The starting design is a 125-residue nanobody (VHH) modelled against a polymorphic toxin type 50 domain-containing protein from Lactobacillus. All structures and binding effects here are computed predictions, not experimental results.

Target: MKTGKFDWNELNAEQYNKHVKGTPEFDNYAKGRKRPVSELIISPVETQALIDKYGKKRQNTDKQKVLFNHNSYIGLWADINGNYYPTKQGRIGYSKRGCHVTPQKPDYLK

Starting binder: QVQLQESGGGLVQAGGSLRLSCAASGRTSSINAVGWFRKAPGKEREFVAAIRLSSGITYYADSVKGRFAFSRDNAKNTVYLQMNSLKPEDTAVYYCVADNFDPSTRRMSPYELYWGQGTQVTVSS

Numbering runs sequentially along each chain, with no antibody scheme. The binder sits against the target helix carrying Pro44, Val45, Glu46, Gln48, Ala49 and Asp52. Its CDR3 covers the start of that helix, CDR1 touches target Val45, and CDR2 reaches target Glu46. Further along, framework residues Phe37 and Phe47 rest on the helix, and binder Arg45 forms a salt bridge with target Asp52.

Each step makes one mutation in the best binder so far, which I call the reference.

## Step 1: Asp99 to Leu

Asp99 to Leu leaves the nanobody a far weaker binder in the prediction. This CDR3 aspartate lies against target Pro44 and Val45, hydrogen bonding to target Ser43 and the Val45 backbone. Leucine is similar in size but can make neither bond, which probably explains the loss. The variant has no reliable pose, and Asp99 stays.

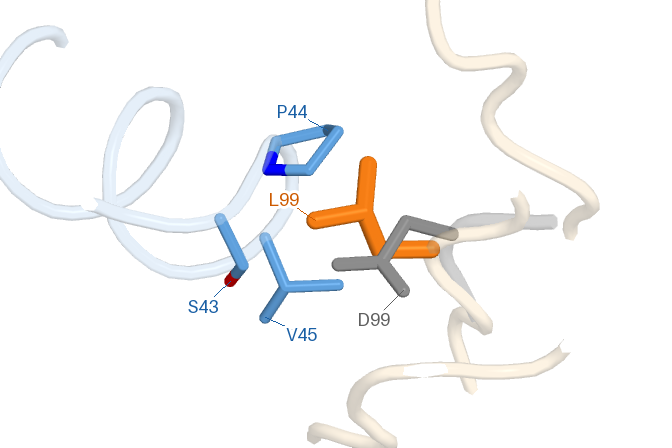
Asp99 to Leu, laid onto the earlier pose, with the old side chain gray, the new one orange, and target Ser43, Pro44 and Val45 blue. Here and below, any dashes link polar atoms that lie close in one sampled model; only those that persist from model to model count as bonds in the text.

## Step 2: Arg52 to Phe

Introduced into the reference, Arg52 to Phe produces a large loss in predicted binding. In CDR2, arginine forms a salt bridge with target Glu46 and a hydrogen bond to the target Ile41 backbone. Phenylalanine only leans on Glu46, and binder Tyr59 loses its hydrogen bond to that glutamate. A bulky, nonpolar ring seems a poor neighbour for the carboxylate, and the mutation is dropped.

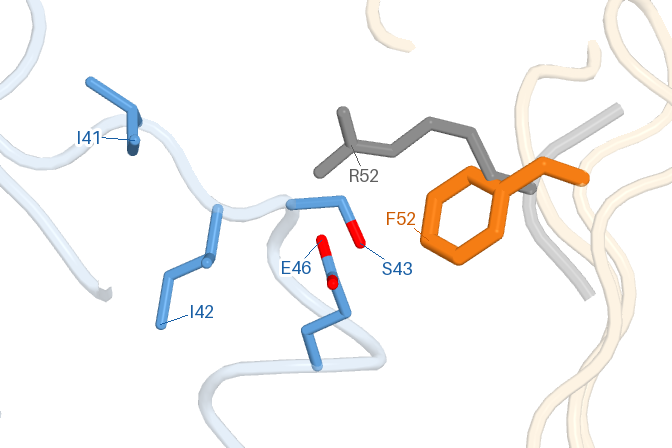
Arg52 to Phe beside target Ile41, Ile42, Ser43 and Glu46.

## Step 3: Ala33 to Asp

After Ala33 to Asp, the binder is predicted to gain affinity over the reference. The CDR1 alanine simply touches target Val45, while aspartate keeps that contact and adds a hydrogen bond to target Ser43. The new bond apparently outweighs both the like charge of nearby target Glu46 and the loss of binder Tyr59's bond to it. This variant becomes the reference.

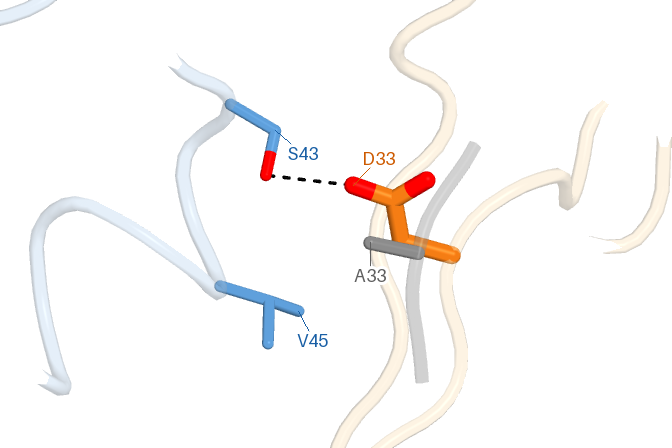
Ala33 to Asp with target Ser43 and Val45.

## Step 4: Phe101 to Tyr

Phe101 to Tyr makes for a weaker binder in the model. The CDR3 phenylalanine covers target Ile42, Ser43 and Pro44, but tyrosine finds no lasting contact and the pose shifts. Binder Tyr59 picks up target Glu46, while binder Asp99 loses its hydrogen bonds and binder Tyr111 loses its backbone bond to target Asn17. The loss may owe more to this rearrangement than to the hydroxyl itself. Phe101 stays.

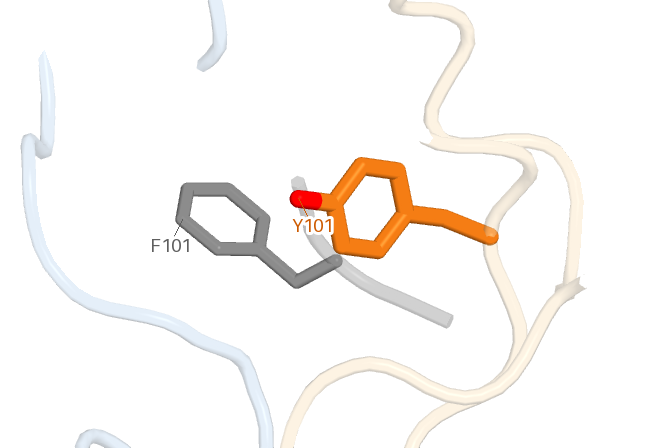
Phe101 to Tyr, with the old binder laid onto the new pose.

## Step 5: Arg52 to Pro

Placed in the reference, Arg52 to Pro causes a large drop in computed binding. The salt bridge with target Glu46 gives way to simple contact. Proline also restricts the backbone and removes an amide hydrogen, so strain in CDR2 could matter more than the missing charge. The reference is unchanged.

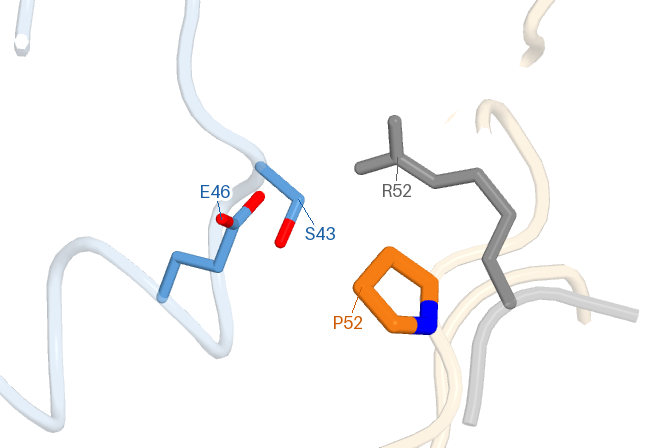
Arg52 to Pro near target Ser43 and Glu46.

## Step 6: Asp99 to Glu

After Asp99 to Glu, expected affinity falls far below the reference. The model cannot place this variant with confidence, so its contacts are unknown. Glutamate keeps the charge but adds a methylene, which suggests that the bonds to target Ser43 and the Val45 backbone need aspartate's exact reach. Asp99 is retained.

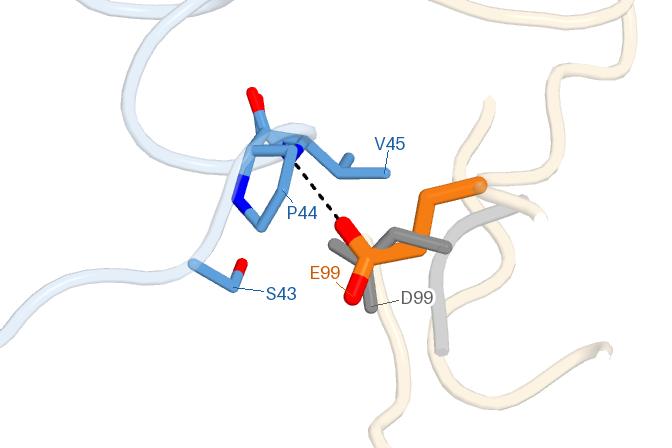
Asp99 to Glu with target Ser43, Pro44 and Val45.

## Step 7: Leu113 to Phe

Leu113 to Phe leaves a binder predicted to be about equally good. This CDR3 leucine touches target Pro44 and Val45, and the ring keeps Pro44 while trading Val45 for target Leu11. Binder Arg45 and Trp115 gain hydrogen bonds to target Asn9 and Glu10, respectively, without a net benefit. Either hydrophobic side chain seems acceptable, and the reference keeps leucine.

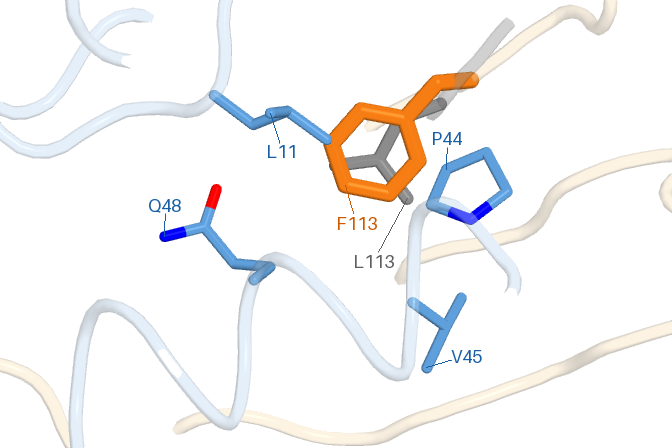
Leu113 to Phe among target Leu11, Pro44, Val45 and Gln48.

## Step 8: Tyr111 to Phe

Introduced into the reference, Tyr111 to Phe lowers predicted binding. The CDR3 tyrosine nestles against target Tyr16, Val20 and Thr23, with its backbone bonded to target Asn17. Phenylalanine instead meets target Leu11 and Ala13, while binder Met108 settles on target Pro44. The lost bond belongs to the backbone, so the hydroxyl presumably helps indirectly, by favoring the original ring position. Tyr111 stays.

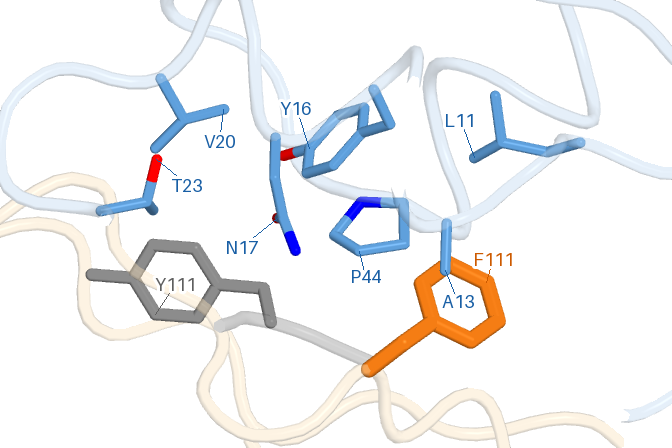
Tyr111 to Phe with target residues including Leu11, Ala13, Tyr16, Asn17, Val20 and Thr23.

## Step 9: Met108 to Arg

After Met108 to Arg, the binder shows a computed gain in affinity over the reference. Methionine in this CDR3 position only grazes target Gly22 and Pro24, and arginine does much the same, also brushing Thr23. Elsewhere, binder Arg45 gains a hydrogen bond to target Asn9. A charged side chain may suit this peripheral spot, but the contacts don't really explain the gain. Arg108 joins Asp33 in the reference.

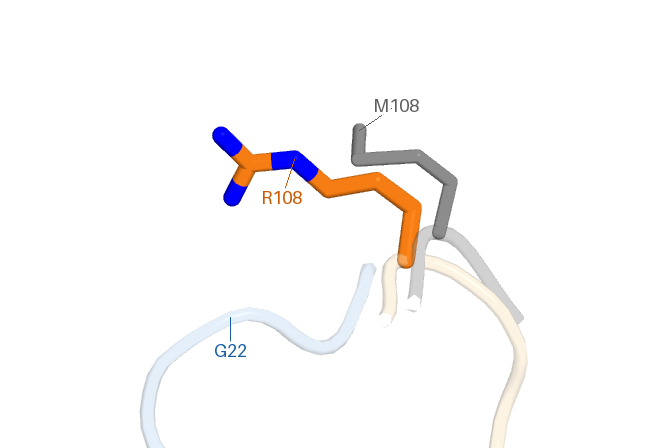
Met108 to Arg near target Gly22.

## Step 10: Asp99 to Tyr

Asp99 to Tyr leaves a far weaker predicted binder, with no dependable pose. A large aromatic ring is unlikely to fit where the short carboxylate tucks against target Pro44 and Val45, or to reproduce its bonds to Ser43 and the target backbone. The mutation is discarded.

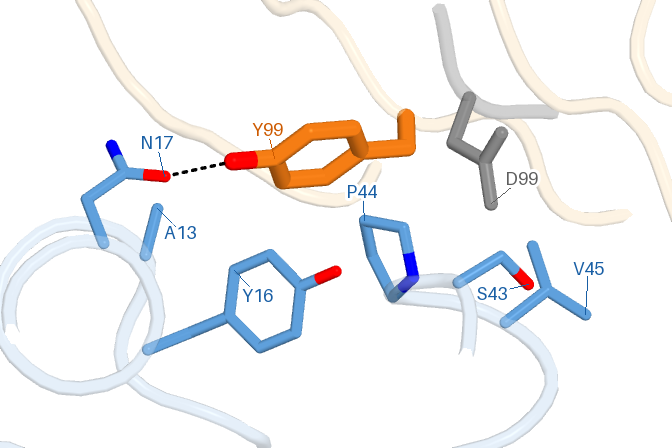
Asp99 to Tyr with target Ala13, Tyr16, Asn17, Ser43, Pro44 and Val45.

## Step 11: Ser109 to Asn

Added to the reference, Ser109 to Asn produces essentially no change in modelled binding. Serine skims target Thr23 and Pro24, and asparagine skims only Thr23. Swapping small polar residues at this edge of CDR3 probably puts little at stake. Ser109 remains.

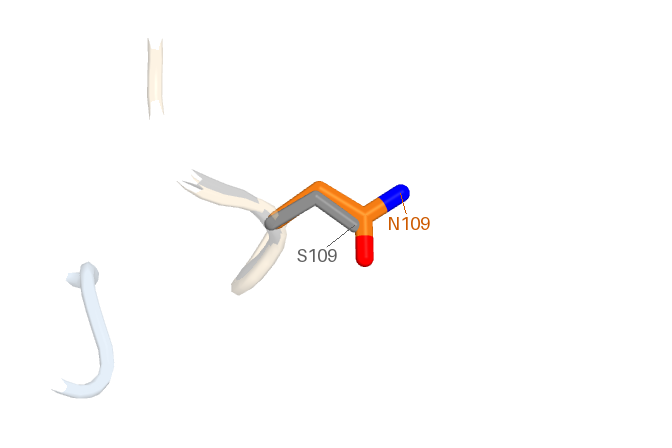
Close-up of Ser109 to Asn.

## Step 12: Phe101 to Tyr

After Phe101 to Tyr, now alongside Arg108, predicted affinity is about level with the reference. Tyrosine keeps phenylalanine's contacts with target Ile42, Ser43 and Pro44 and adds a hydrogen bond to the target Ile41 backbone, while binder Arg45 loses one to target Asn9. The contrast with step 4 suggests that a mutation's effect can depend on the rest of the loop. Phe101 is kept.

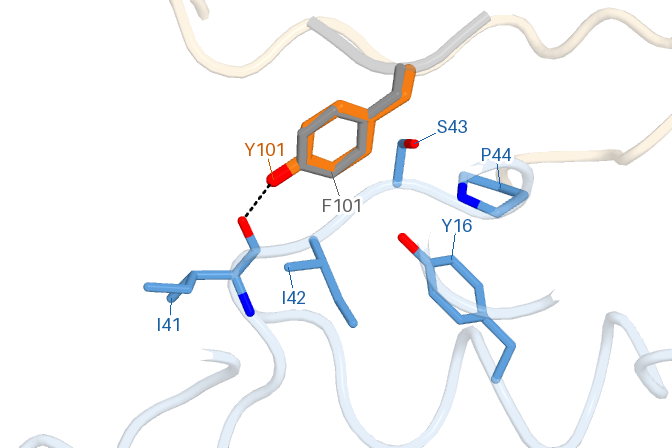
Phe101 to Tyr with target Tyr16, Ile41, Ile42, Ser43 and Pro44.

## Step 13: Arg52 to Thr

Arg52 to Thr gives a roughly equal binder in the prediction. Threonine has no persistent target contact, so the salt bridge to target Glu46 disappears. Binder Asp33 also loses its bond to target Ser43, while binder Trp115 picks up target Lys2. The salt bridge thus looks dispensable, at least with Arg108 present, and the earlier losses here may reflect bulk or backbone strain. The reference keeps Arg52.

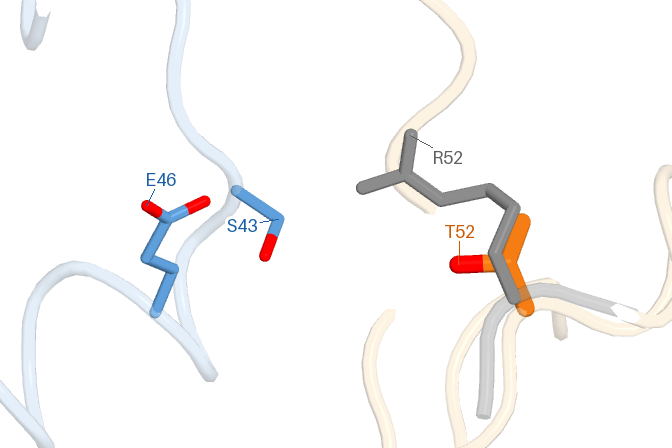
Arg52 to Thr near target Ser43 and Glu46.

## Step 14: Ala50 to Thr

Introduced into the reference, Ala50 to Thr brings no real change in computed binding. Both side chains make only glancing contact with target Val45, so this CDR2 position appears to have room for threonine without rewarding it. Ala50 stays.

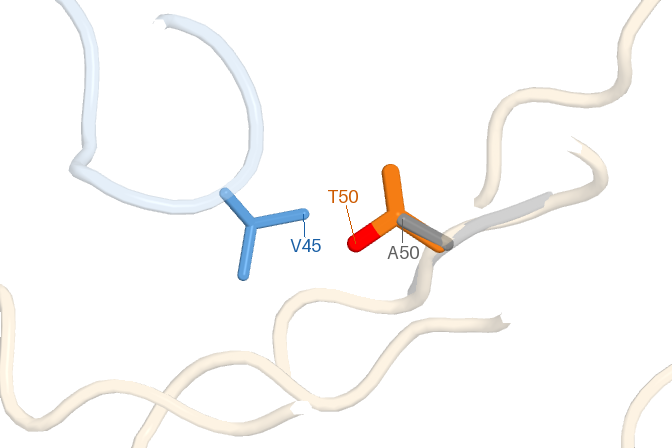
Ala50 to Thr beside target Val45.

## Step 15: Asp99 to Met

After Asp99 to Met, the binder shows a large loss in predicted affinity, and no trustworthy pose emerges. Methionine is flexible, but its thioether is a poor hydrogen bond acceptor and probably cannot replace the carboxylate at target Ser43 and the Val45 backbone. The reference stands.

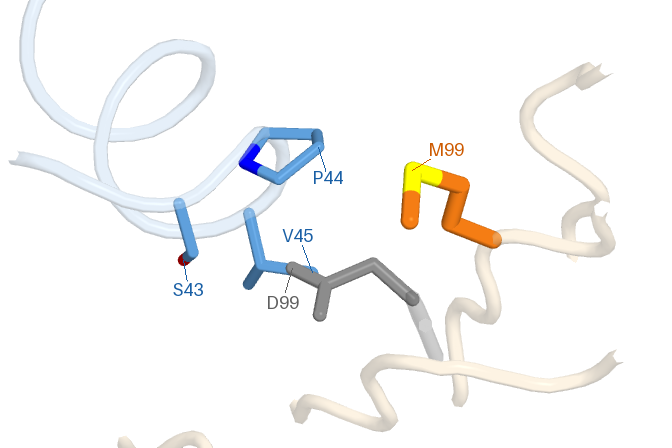
Asp99 to Met with target Ser43, Pro44 and Val45.

## Step 16: Arg107 to Thr

Arg107 to Thr leaves the modelled binder about as strong as before. The CDR3 arginine brushes target Gly22 and Thr23, and threonine brushes only Gly22. Binder Arg45 loses a hydrogen bond to target Asn9, so neither that bond nor the charge at 107 looks decisive. Arg107 is retained.

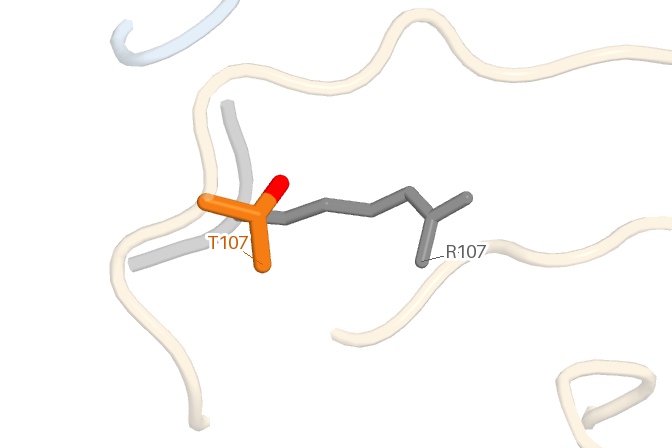
Close-up of Arg107 to Thr.

## Step 17: Phe101 to Pro

Placed in the reference, Phe101 to Pro produces a large loss in expected binding. Proline keeps none of the ring's contacts with target Ile42, Ser43 and Pro44. Binder Asp33 now touches target Val45 and lies near the like charge of target Glu46, and binder Tyr111 rests on target Asn17. Lost aromatic packing and a constrained loop are the likely causes, and Phe101 stays.

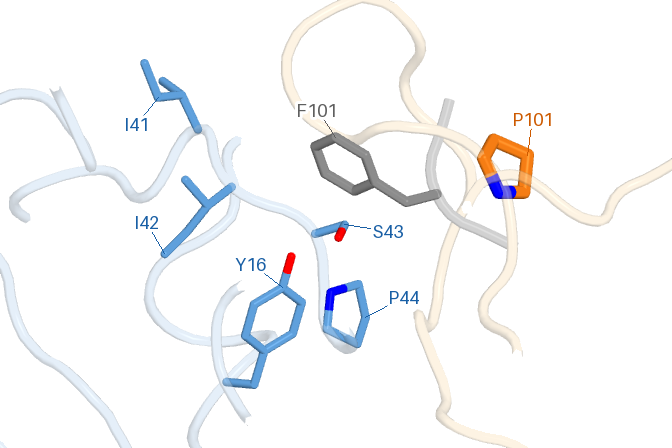
Phe101 to Pro with target Tyr16, Ile41, Ile42, Ser43 and Pro44.

## What the predictions favor

The best design carries Ala33 to Asp and Met108 to Arg. It is predicted to bind far better than the start, with a confidently modelled interface.

Final binder: QVQLQESGGGLVQAGGSLRLSCAASGRTSSINDVGWFRKAPGKEREFVAAIRLSSGITYYADSVKGRFAFSRDNAKNTVYLQMNSLKPEDTAVYYCVADNFDPSTRRRSPYELYWGQGTQVTVSS

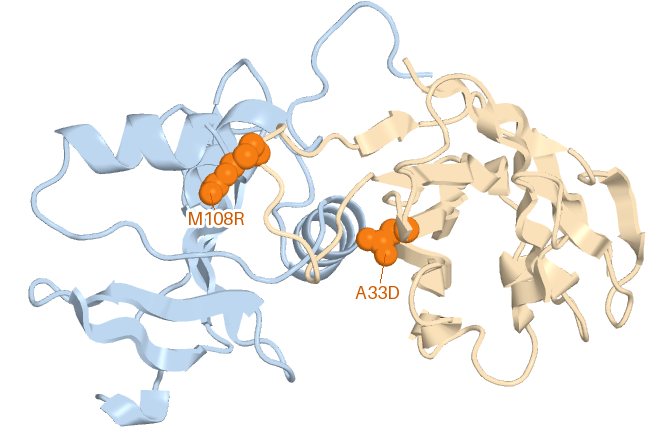
The final complex, with the target pale blue, the binder pale orange, and the mutated side chains Asp33 and Arg108 as orange spheres.

Above all, the predictions favor short hydrogen bond acceptors around target Ser43, Pro44 and Val45. The first turn of a helix exposes backbone amides that suit a carboxylate, and binder Asp99 supplies one: Leu, Glu, Tyr and Met all fare far worse. Binder Asp33 helps, apparently by giving Ser43 another partner.

Around that polar centre, the models prefer an aromatic ring at binder position 101, with Phe more dependable than Tyr, and tyrosine at 111 against target Tyr16, Val20 and Thr23. Binder position 113 accepts Leu or Phe. Framework Phe37, Arg45 and Phe47 cover the rest of the helix, though no step tests them.

The binder's edges are more forgiving. Arg beats Met at 108 for unclear reasons, and the swaps tried at 50, 107 and 109 make little difference. Position 52 takes Arg or Thr. To preserve predicted binding, avoid Phe or Pro at 52, Pro at 101, Phe at 111, and replacing Asp99.